# Substitutions in a minibinder against a Eubacteriales kinase domain protein

The target was a protein kinase domain-containing protein from Eubacteriales, possibly a single domain of it: MNVIKDVNYDGINYNLREGMYRYIGSGSGRRVFDLENGYVVKVAKNRKGIAQNQVEYEIALADQTNLFAKIPNASMDYRFLIMEKAERMRNFSYIFMYFNVRNYRELFYLEPIRYNLYKYNLIPKDLARITSWGIINGRPVIIDYGFTYSVRRRYYSFF

The starting binder had 65 residues: MKPTVEEFKEKLREVDPDADDDFVENFAKEAAEMDPNNPEDKAWFIETYGGEEGEFIFYKMFFGR

Predicted starting complex, target first:
């Protein structure tokens, strides 16, 4: 697993410009591309995306629970973030079944999940989105966790 | 006086237009089982939406204004 240890971000940027990586999707702050090596790269579009990449990297470094997709590398300016590639989650009920809960309240009151919500100031509604989760080896993992309350309030409007 | 599951779905689509269909379906059922006068149910609902807009959404969902 040393392939991501010494990441050449100039090379990644060149390959992105040349269309060498498959586009996965985007949001208001980031674009996501498949590196085709078991990882994705999240490329910040603006200051919002920089803040999200930084928050995700910090959470991933501190996480001891395996709830979050791992982030082996990020560029020094947080413009680029390397994250484990997860399979698409098709239905949120898979998460309910995996954790043996009946609804969102029971899910977000499970001790390891509730602890992480509190610790990282994450918002349950954002983690209730199916697109905030993926599957790695049959396990649900959170793949979009840069939306802390402070990032959301500072860089996103309420519509 | 308490909204039905279907009424909660409609209200959710109005107040949270970015919510995916899966969330609308599941959370409307959850909301229909809540007692808006139970402080623990109210606190959970408000926590779901994270802070200042949670109280506004709670009012819209349960009291229809």
């Amino acid at each position: 697993m040393n392939v991501i240890k010494d990441v050449n971000y100039d090379g990644i940027n060149y390959n992105l410009r040349e269309g060498m990586y498959r586009y996965i999707g985007s949001g208001s702050g980031r674009r996501v591309f498949d590196l085709e090596n078991g990882y994705v790269v999240k490329v910040a579009k603006n200051r919002k995306g920089i803040a999200q990449n930084q928050v995700e990297y910090e959470i991933a470094l501190a996480d001891q629970t395996n709830l979050f997709a791992k982030i082996p590398n990020a560029s020094m300016d947080y413009r680029f973030l390397i994250m484990e590639k997860a399979e698409r989650m098709r239905n949120f009920s898979y998460i309910f079944m995996y954790f043996n809960v009946r609804n969102y309240r029971e899910l977000f009151y499970l001790e390891p999940i509730r602890y992480n919500l509190y610790k990282y100031n994450l918002i349950p509604k954002d983690l209730a989105r199916i697109t905030s989760w993926g599957i790695i080896n049959g396990r649900p993992v959170i793949i979009d966790y840069g939306f802390t309350y402070s990032v959301r309030r500072r860089y996103y409007s309420f519509f | 006086m308490k909204p039905t599951v279907e009424e909660f779905k409609e209200k959710l689509r109005e107040v949270d237009p970015d919510a995916d269909d899966d969330f609308v379906e599941n959370f409307a059922k959850e909301a229909a089982e809540m007692d808006p006068n139970n402080p623990e149910d109210k606190a959970w609902f408000i926590e779901t939406y994270g802070g200042e807009e949670g109280e506004f959404i709670f009012y819209k969902m349960f009291f229809g204004r």

The site combined target aromatics (Phe92, Phe96, Tyr104, Phe108, Tyr109) with basic residues (Arg105, Arg114, Lys125, Arg152). The binder met it mainly with its second and third helices and the loop before helix 2. Every structure and outcome here came from a model's prediction, not from a laboratory measurement.

Each variant was made from the running best, initially the starting binder, and compared with it. All substitutions were in the binder.

## E40N and E52D

E40N with E52D appeared detrimental to predicted binding. Binder position 40, in helix 3, hydrogen-bonded to target Arg105 through its backbone, and Asn kept that bond. Position 52, in helix 4, had no lasting target contact as Glu or Asp. The contacts left the loss unexplained.

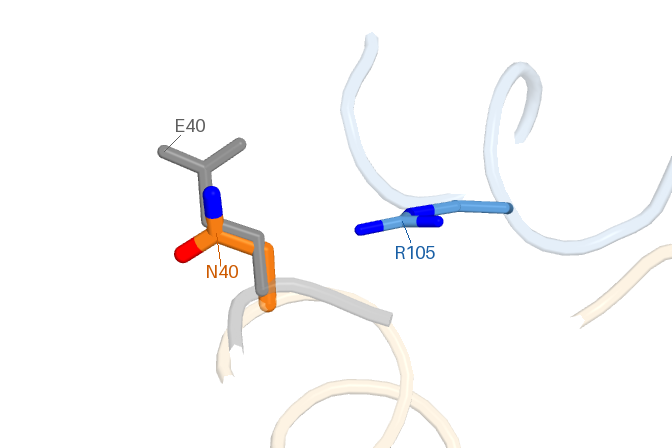
E40N beside target Arg105, with the old side chain gray, the new one orange and target residues blue. The close-ups each come from a single predicted structure, whose polar contacts are dashed; some don't hold up in repeat predictions, and the text doesn't count them.

## A28S

A28S brought a predicted gain in affinity and became the running best. Neither Ala nor Ser at this helix 2 position made steady contact with the target, so any benefit was probably indirect.

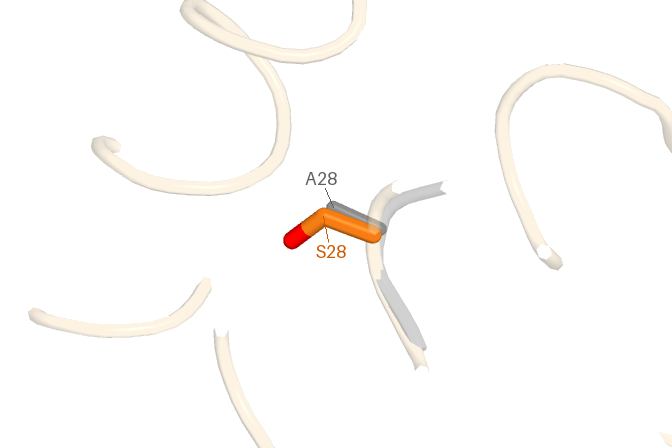
A28S, with no target residue near enough to draw.

## T48E and Y49L

As modelled, T48E with Y49L made the binder far inferior to the running best. Thr48 and Tyr49, in helix 3, had both rested against target Lys125, and Thr48 had shared a backbone hydrogen bond with it. The variant could not be placed reliably. Either the added charge or the lost ring might have been responsible.

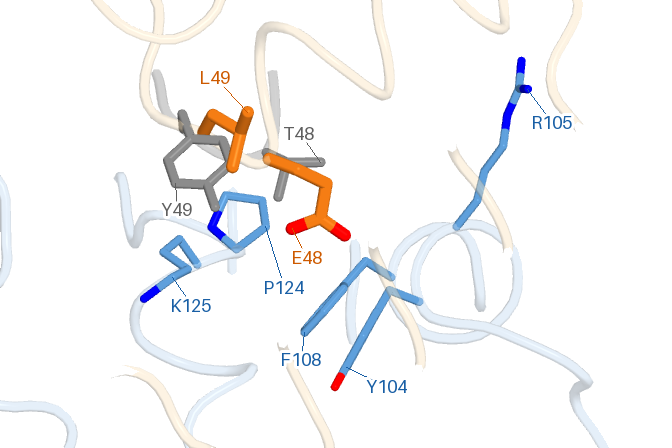
T48E and Y49L laid onto the earlier pose, with target Tyr104, Arg105, Phe108, Pro124 and Lys125.

## W44F

With W44F, predicted binding appeared unaffected, and Trp stayed. In helix 3, Phe44 lay against target Tyr104, Arg105, Phe108 and Tyr109, just as Trp44 had. The smaller aromatic ring evidently covered this patch well enough.

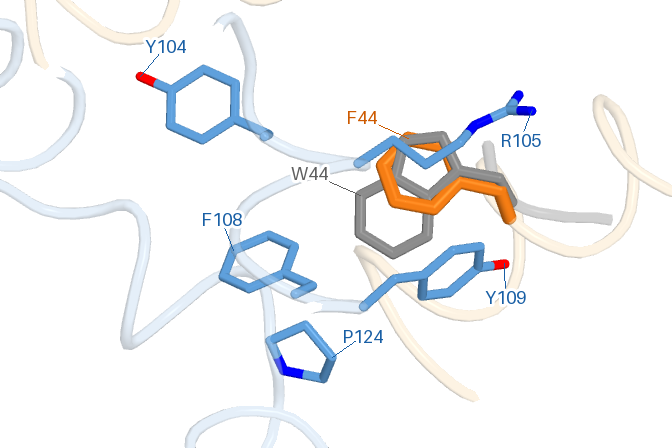
W44F among target Tyr104, Arg105, Phe108, Tyr109 and Pro124.

## D22E and F23Y

For D22E with F23Y, computed affinity declined sharply. In helix 2, Glu22 preserved Asp22's contacts with target Asn91 and Phe92, including the hydrogen bond to the Phe92 backbone. Phe23 had touched target Tyr104, Lys125 and Ala128, but Tyr23 lost Lys125.

Elsewhere, binder Asp20 lost its hydrogen bond to the target Ile130 backbone, Trp44 left target Phe108, and Glu47 lost its salt bridge to target Arg114. Such scattered losses suggested that the whole binder had shifted.

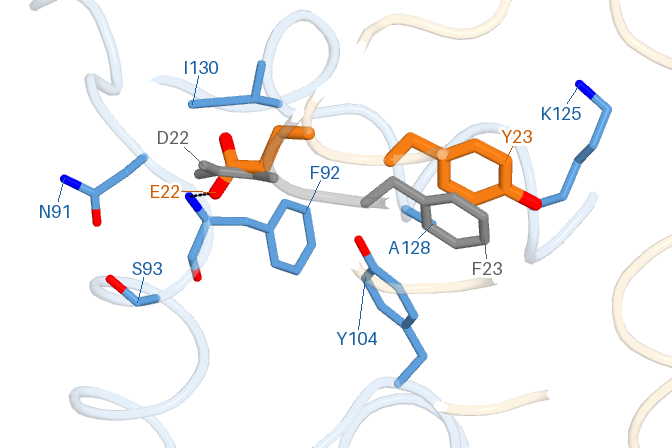
D22E and F23Y near target Asn91, Phe92, Tyr104, Lys125 and Ala128.

## N26V and D41W

N26V with D41W appeared highly detrimental to predicted binding, and no dependable pose emerged. Binder Asn26, in helix 2, had lain against target Phe96 and Tyr104, while Asp41, in helix 3, had formed a salt bridge with target Arg105. Trp cannot supply that charge, and β-branched Val suits helices poorly, so either could have contributed.

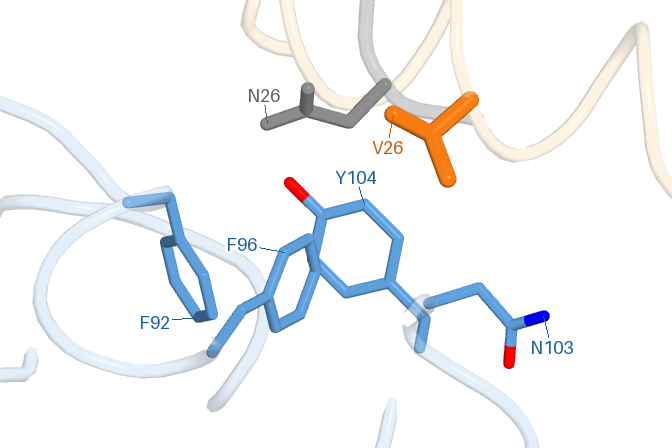
N26V near target Phe92, Phe96, Asn103 and Tyr104.

## D22E and E47Y

D22E with E47Y left predicted affinity about level and was not kept. Glu22 again preserved its contacts, and binder Asp20 again lost its bond to target Ile130. In helix 3, Tyr47 traded the salt bridge with target Arg114 for packing against Tyr109 and Pro124. The new packing may have offset the lost polar interactions.

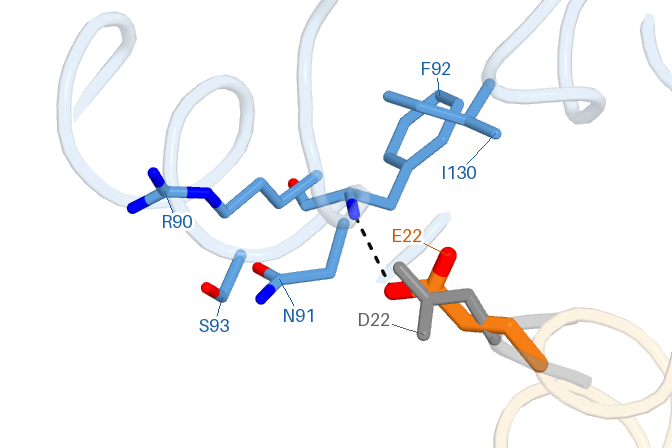
D22E near target Arg90, Asn91, Phe92, Ser93 and Ile130.

## W44N

W44N presumably made the binder far inferior to the running best, with no settled placement in the prediction. Trp and Phe had both covered the target patch around Tyr104 and Tyr109. Small, polar Asn probably could not fill that space or offer a comparable nonpolar surface.

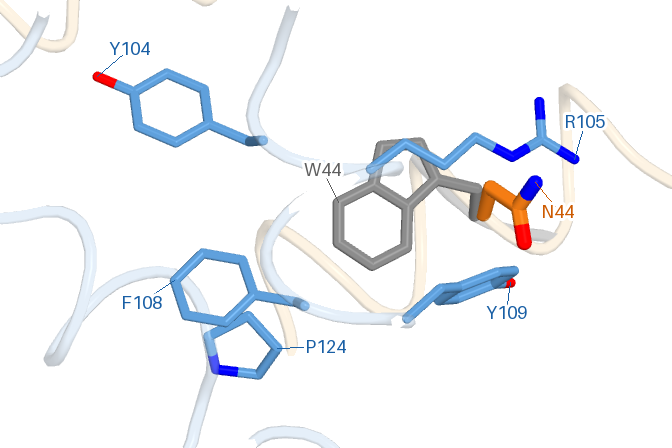
W44N laid onto the earlier pose, with target Tyr104, Arg105, Phe108, Tyr109 and Pro124.

## F23Y

With F23Y alone, modelled binding appeared diminished. Tyr23 kept target Tyr104 and Ala128 but lost Lys125. Tyr differs from Phe only by a hydroxyl, which this spot seemed to accommodate poorly. The loss was milder than when D22E accompanied it.

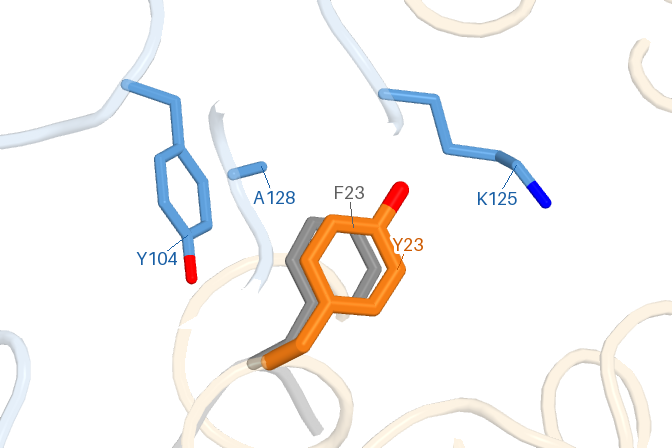
F23Y beside target Tyr104, Lys125 and Ala128.

## F23H

For F23H, predicted affinity fell steeply, and the binder found no reliable position. His retains a flat ring but is smaller and more polar than Phe. The space between target Tyr104, Lys125 and Ala128 apparently called for hydrophobicity as well as a ring.

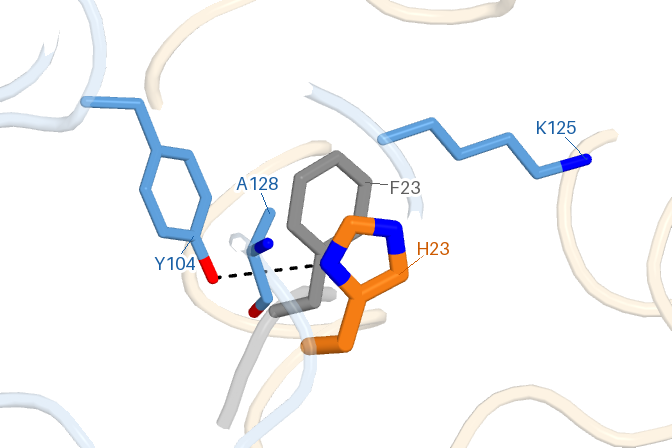
F23H beside target Tyr104, Lys125 and Ala128.

## D41Q

D41Q appeared severely detrimental to predicted binding, leaving the pose uncertain. Gln can hydrogen-bond, but it is longer than Asp and lacks the charge that had paired with target Arg105. This pointed to the salt bridge as an anchor, consistent with the earlier variant containing D41W.

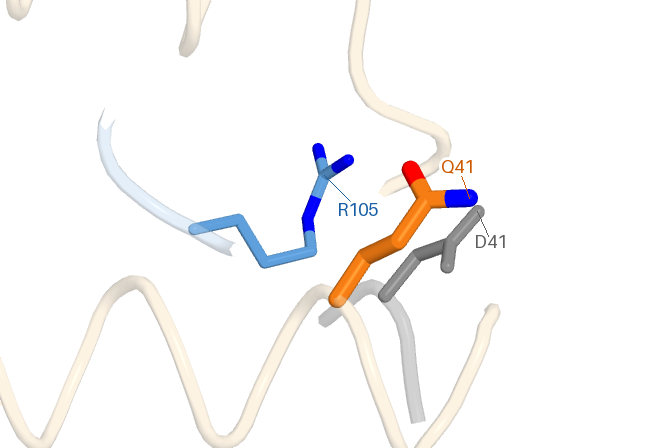
D41Q beside target Arg105.

## D20E and F23Y

D20E with F23Y gave a predicted loss of affinity. In the loop before helix 2, Glu20 kept Asp20's hydrogen bond to the target Ile130 backbone, added bonds to Thr131, and leaned against Arg129 and Ile130. Tyr23 retained Tyr104, Lys125 and Ala128 this time, while binder Glu47 lost its salt bridge to target Arg114. The extra contacts apparently could not make up for Tyr23.

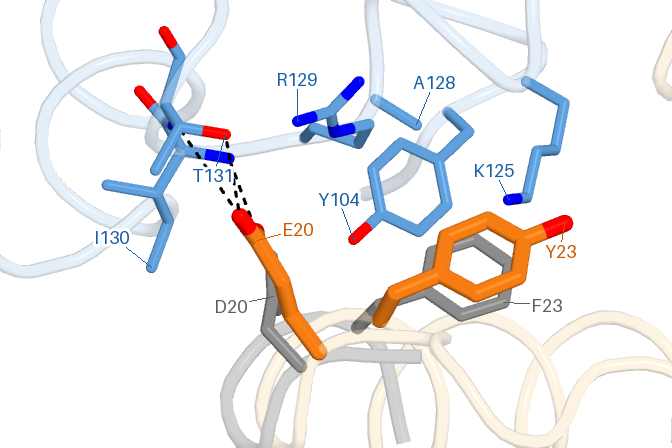
D20E and F23Y near target Tyr104, Lys125, Ala128, Arg129, Ile130 and Thr131.

## A19V and D20G

In the prediction, A19V with D20G made the binder inferior to the running best. In that same loop, Ala19 had grazed target Lys125, and Val19 only brushed Arg129. Gly20, having no side chain, gave up the bond to the target Ile130 backbone. That loss or a more flexible loop was a plausible cause, though neither substitution was tested alone.

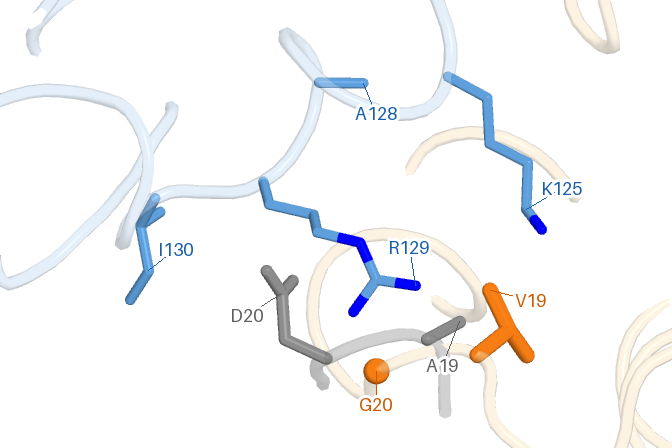
A19V and D20G near target Lys125, Ala128, Arg129 and Ile130.

## W44F and T48L

With W44F and T48L, predicted binding appeared enhanced, and this variant became the running best, retaining A28S. Phe44 kept target Tyr104, Arg105 and Tyr109 but let go of Phe108. Leu48 reached Phe108 and Pro124 while preserving Thr48's packing and backbone bond with Lys125. Binder Glu47 also gained a hydrogen bond to target Tyr109.

Since W44F alone had been neutral, Leu48's larger nonpolar side chain probably supplied the gain, although it may have needed the room left by Phe44.

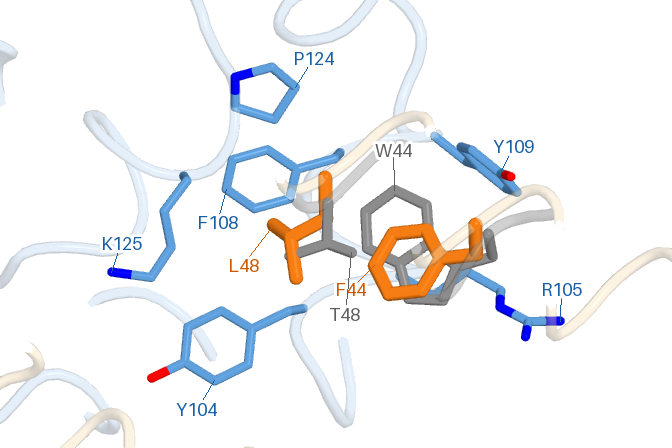
W44F and T48L among target Tyr104, Arg105, Phe108, Tyr109, Pro124 and Lys125.

## F23Q

For F23Q, computed affinity dropped sharply. Gln23 hydrogen-bonded to the target Lys125 backbone and touched Ala128 and Arg129, but abandoned Tyr104. Binder Asp16 gained a salt bridge to target Arg129, while Asn26 lost target Phe96 and Glu47 lost its bond to Tyr109. New polar contacts seemed a poor substitute for Phe's hydrophobic ring.

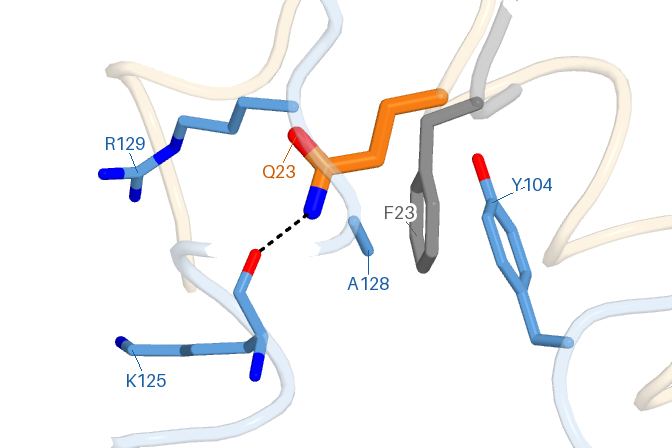
F23Q near target Tyr104, Lys125, Ala128 and Arg129.

## N26L and G50Q

N26L with G50Q appeared inconsequential for predicted binding and was not kept. Leu26 added target Phe92 to Asn26's contacts with Phe96 and Tyr104. In the loop after helix 3, Gly50's backbone bond to target Arg152 gave way to Gln50 packing against and hydrogen-bonding to Tyr149. Binder Glu47 lost its bond to target Tyr109. Gains and losses may have cancelled.

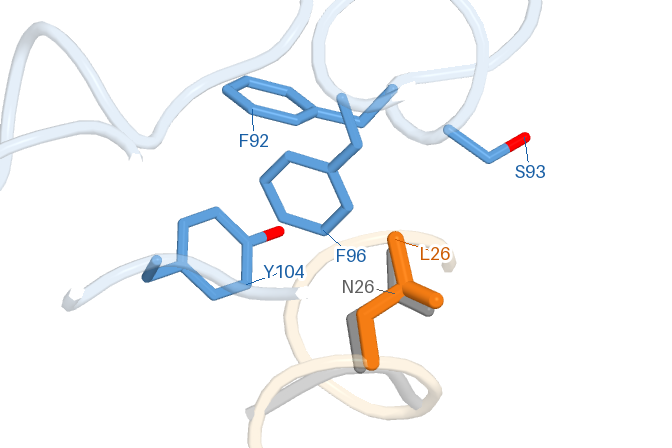
N26L near target Phe92, Ser93, Phe96 and Tyr104.

## E30Y and L48W

E30Y with L48W produced a large predicted loss of affinity and no trustworthy pose. Binder Glu30, in helix 2, had rested on target Asn103 and Tyr104 and hydrogen-bonded to the backbone of Tyr104 and Arg105. Tyr was unlikely to reproduce those carboxylate bonds, and Trp might have overfilled Leu48's space by target Phe108 and Pro124. The two effects could not be separated.

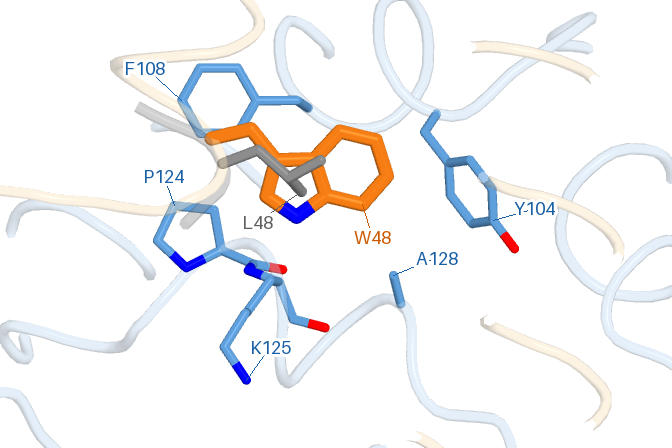
L48W near target Tyr104, Phe108, Pro124, Lys125 and Ala128.

## D20L and L48D

D20L with L48D presumably left the binder far inferior to the running best, and the model could not place it with any certainty. Leu20's side chain could not hydrogen-bond to the target Ile130 backbone, and Asp48 put a charge where Leu had met target Phe108 and Pro124. Both variants with an acid at position 48 had fared badly despite nearby Lys125, though each carried a second substitution.

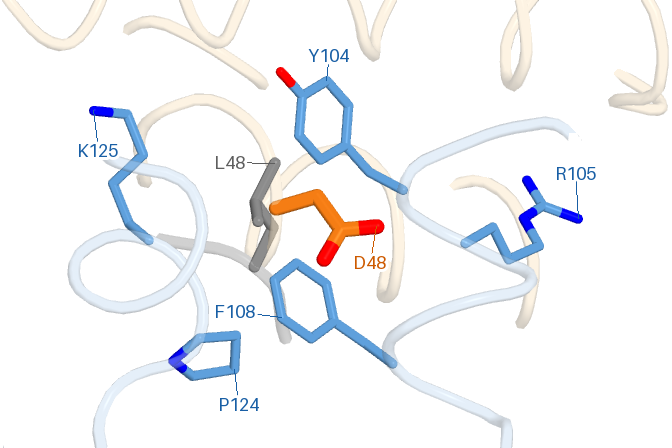
L48D laid onto the earlier pose, with target Tyr104, Arg105, Phe108, Pro124 and Lys125.

## I57V

With I57V, predicted binding appeared enhanced, and the variant became the running best. Neither Ile nor Val at this helix 4 position had a persistent target contact, so the interface did not account for the gain.

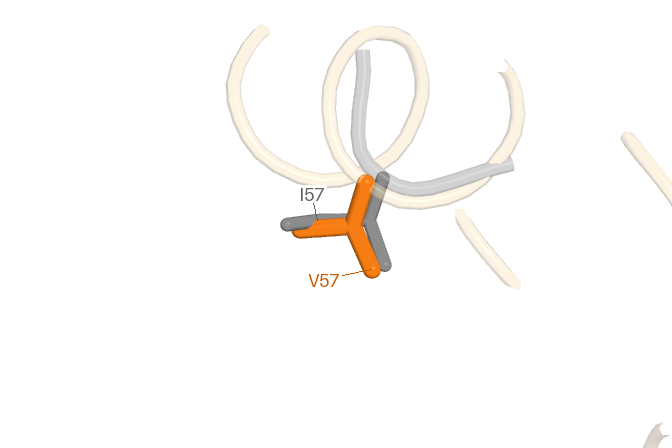
I57V, with no target residue near enough to draw.

## The resulting design

The overall best carried A28S, W44F, T48L and I57V: MKPTVEEFKEKLREVDPDADDDFVENFSKEAAEMDPNNPEDKAFFIELYGGEEGEFVFYKMFFGR

Its predicted binding was far better than the starting binder's, and its interface was modelled with confidence. That interface also included a salt bridge from binder Glu33 to target Arg102.

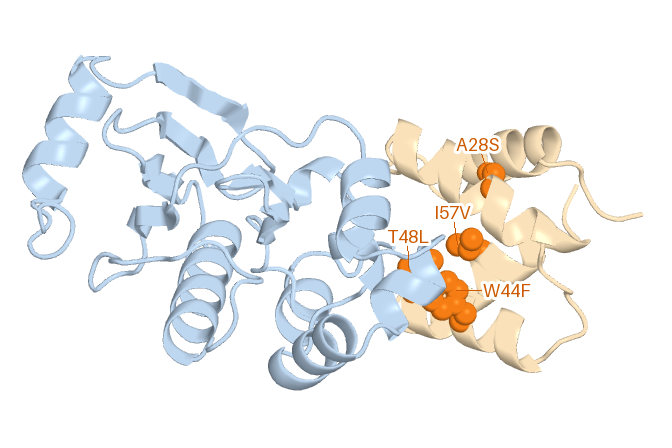
The final complex, with the target pale blue, the binder pale orange and the side chains differing from the start as orange spheres.

## What this target wants from a binder

The predictions favored a hydrophobic center. Binder position 23 did best as Phe, against target Tyr104, Lys125 and Ala128. Position 44 took Phe or Trp over Tyr104, Arg105 and Tyr109. Leu48, alongside Phe44, suited Phe108 and Pro124.

Around that center, they favored acidic side chains, most clearly binder Asp41 opposite target Arg105. Asp20 and Glu30, which bonded to the target backbone, also looked worth keeping, though they were changed only in pairs. Positions 22, 26, 47 and 50 tolerated some paired substitutions without gain. Ser28 and Val57 were favored without steady target contact.

The predictions argued against Tyr, His or Gln at 23, Asn at 44 and losing the charge at 41, and more tentatively against acids or Trp at 48. New peripheral contacts did not rescue variants that had replaced the central Phe23.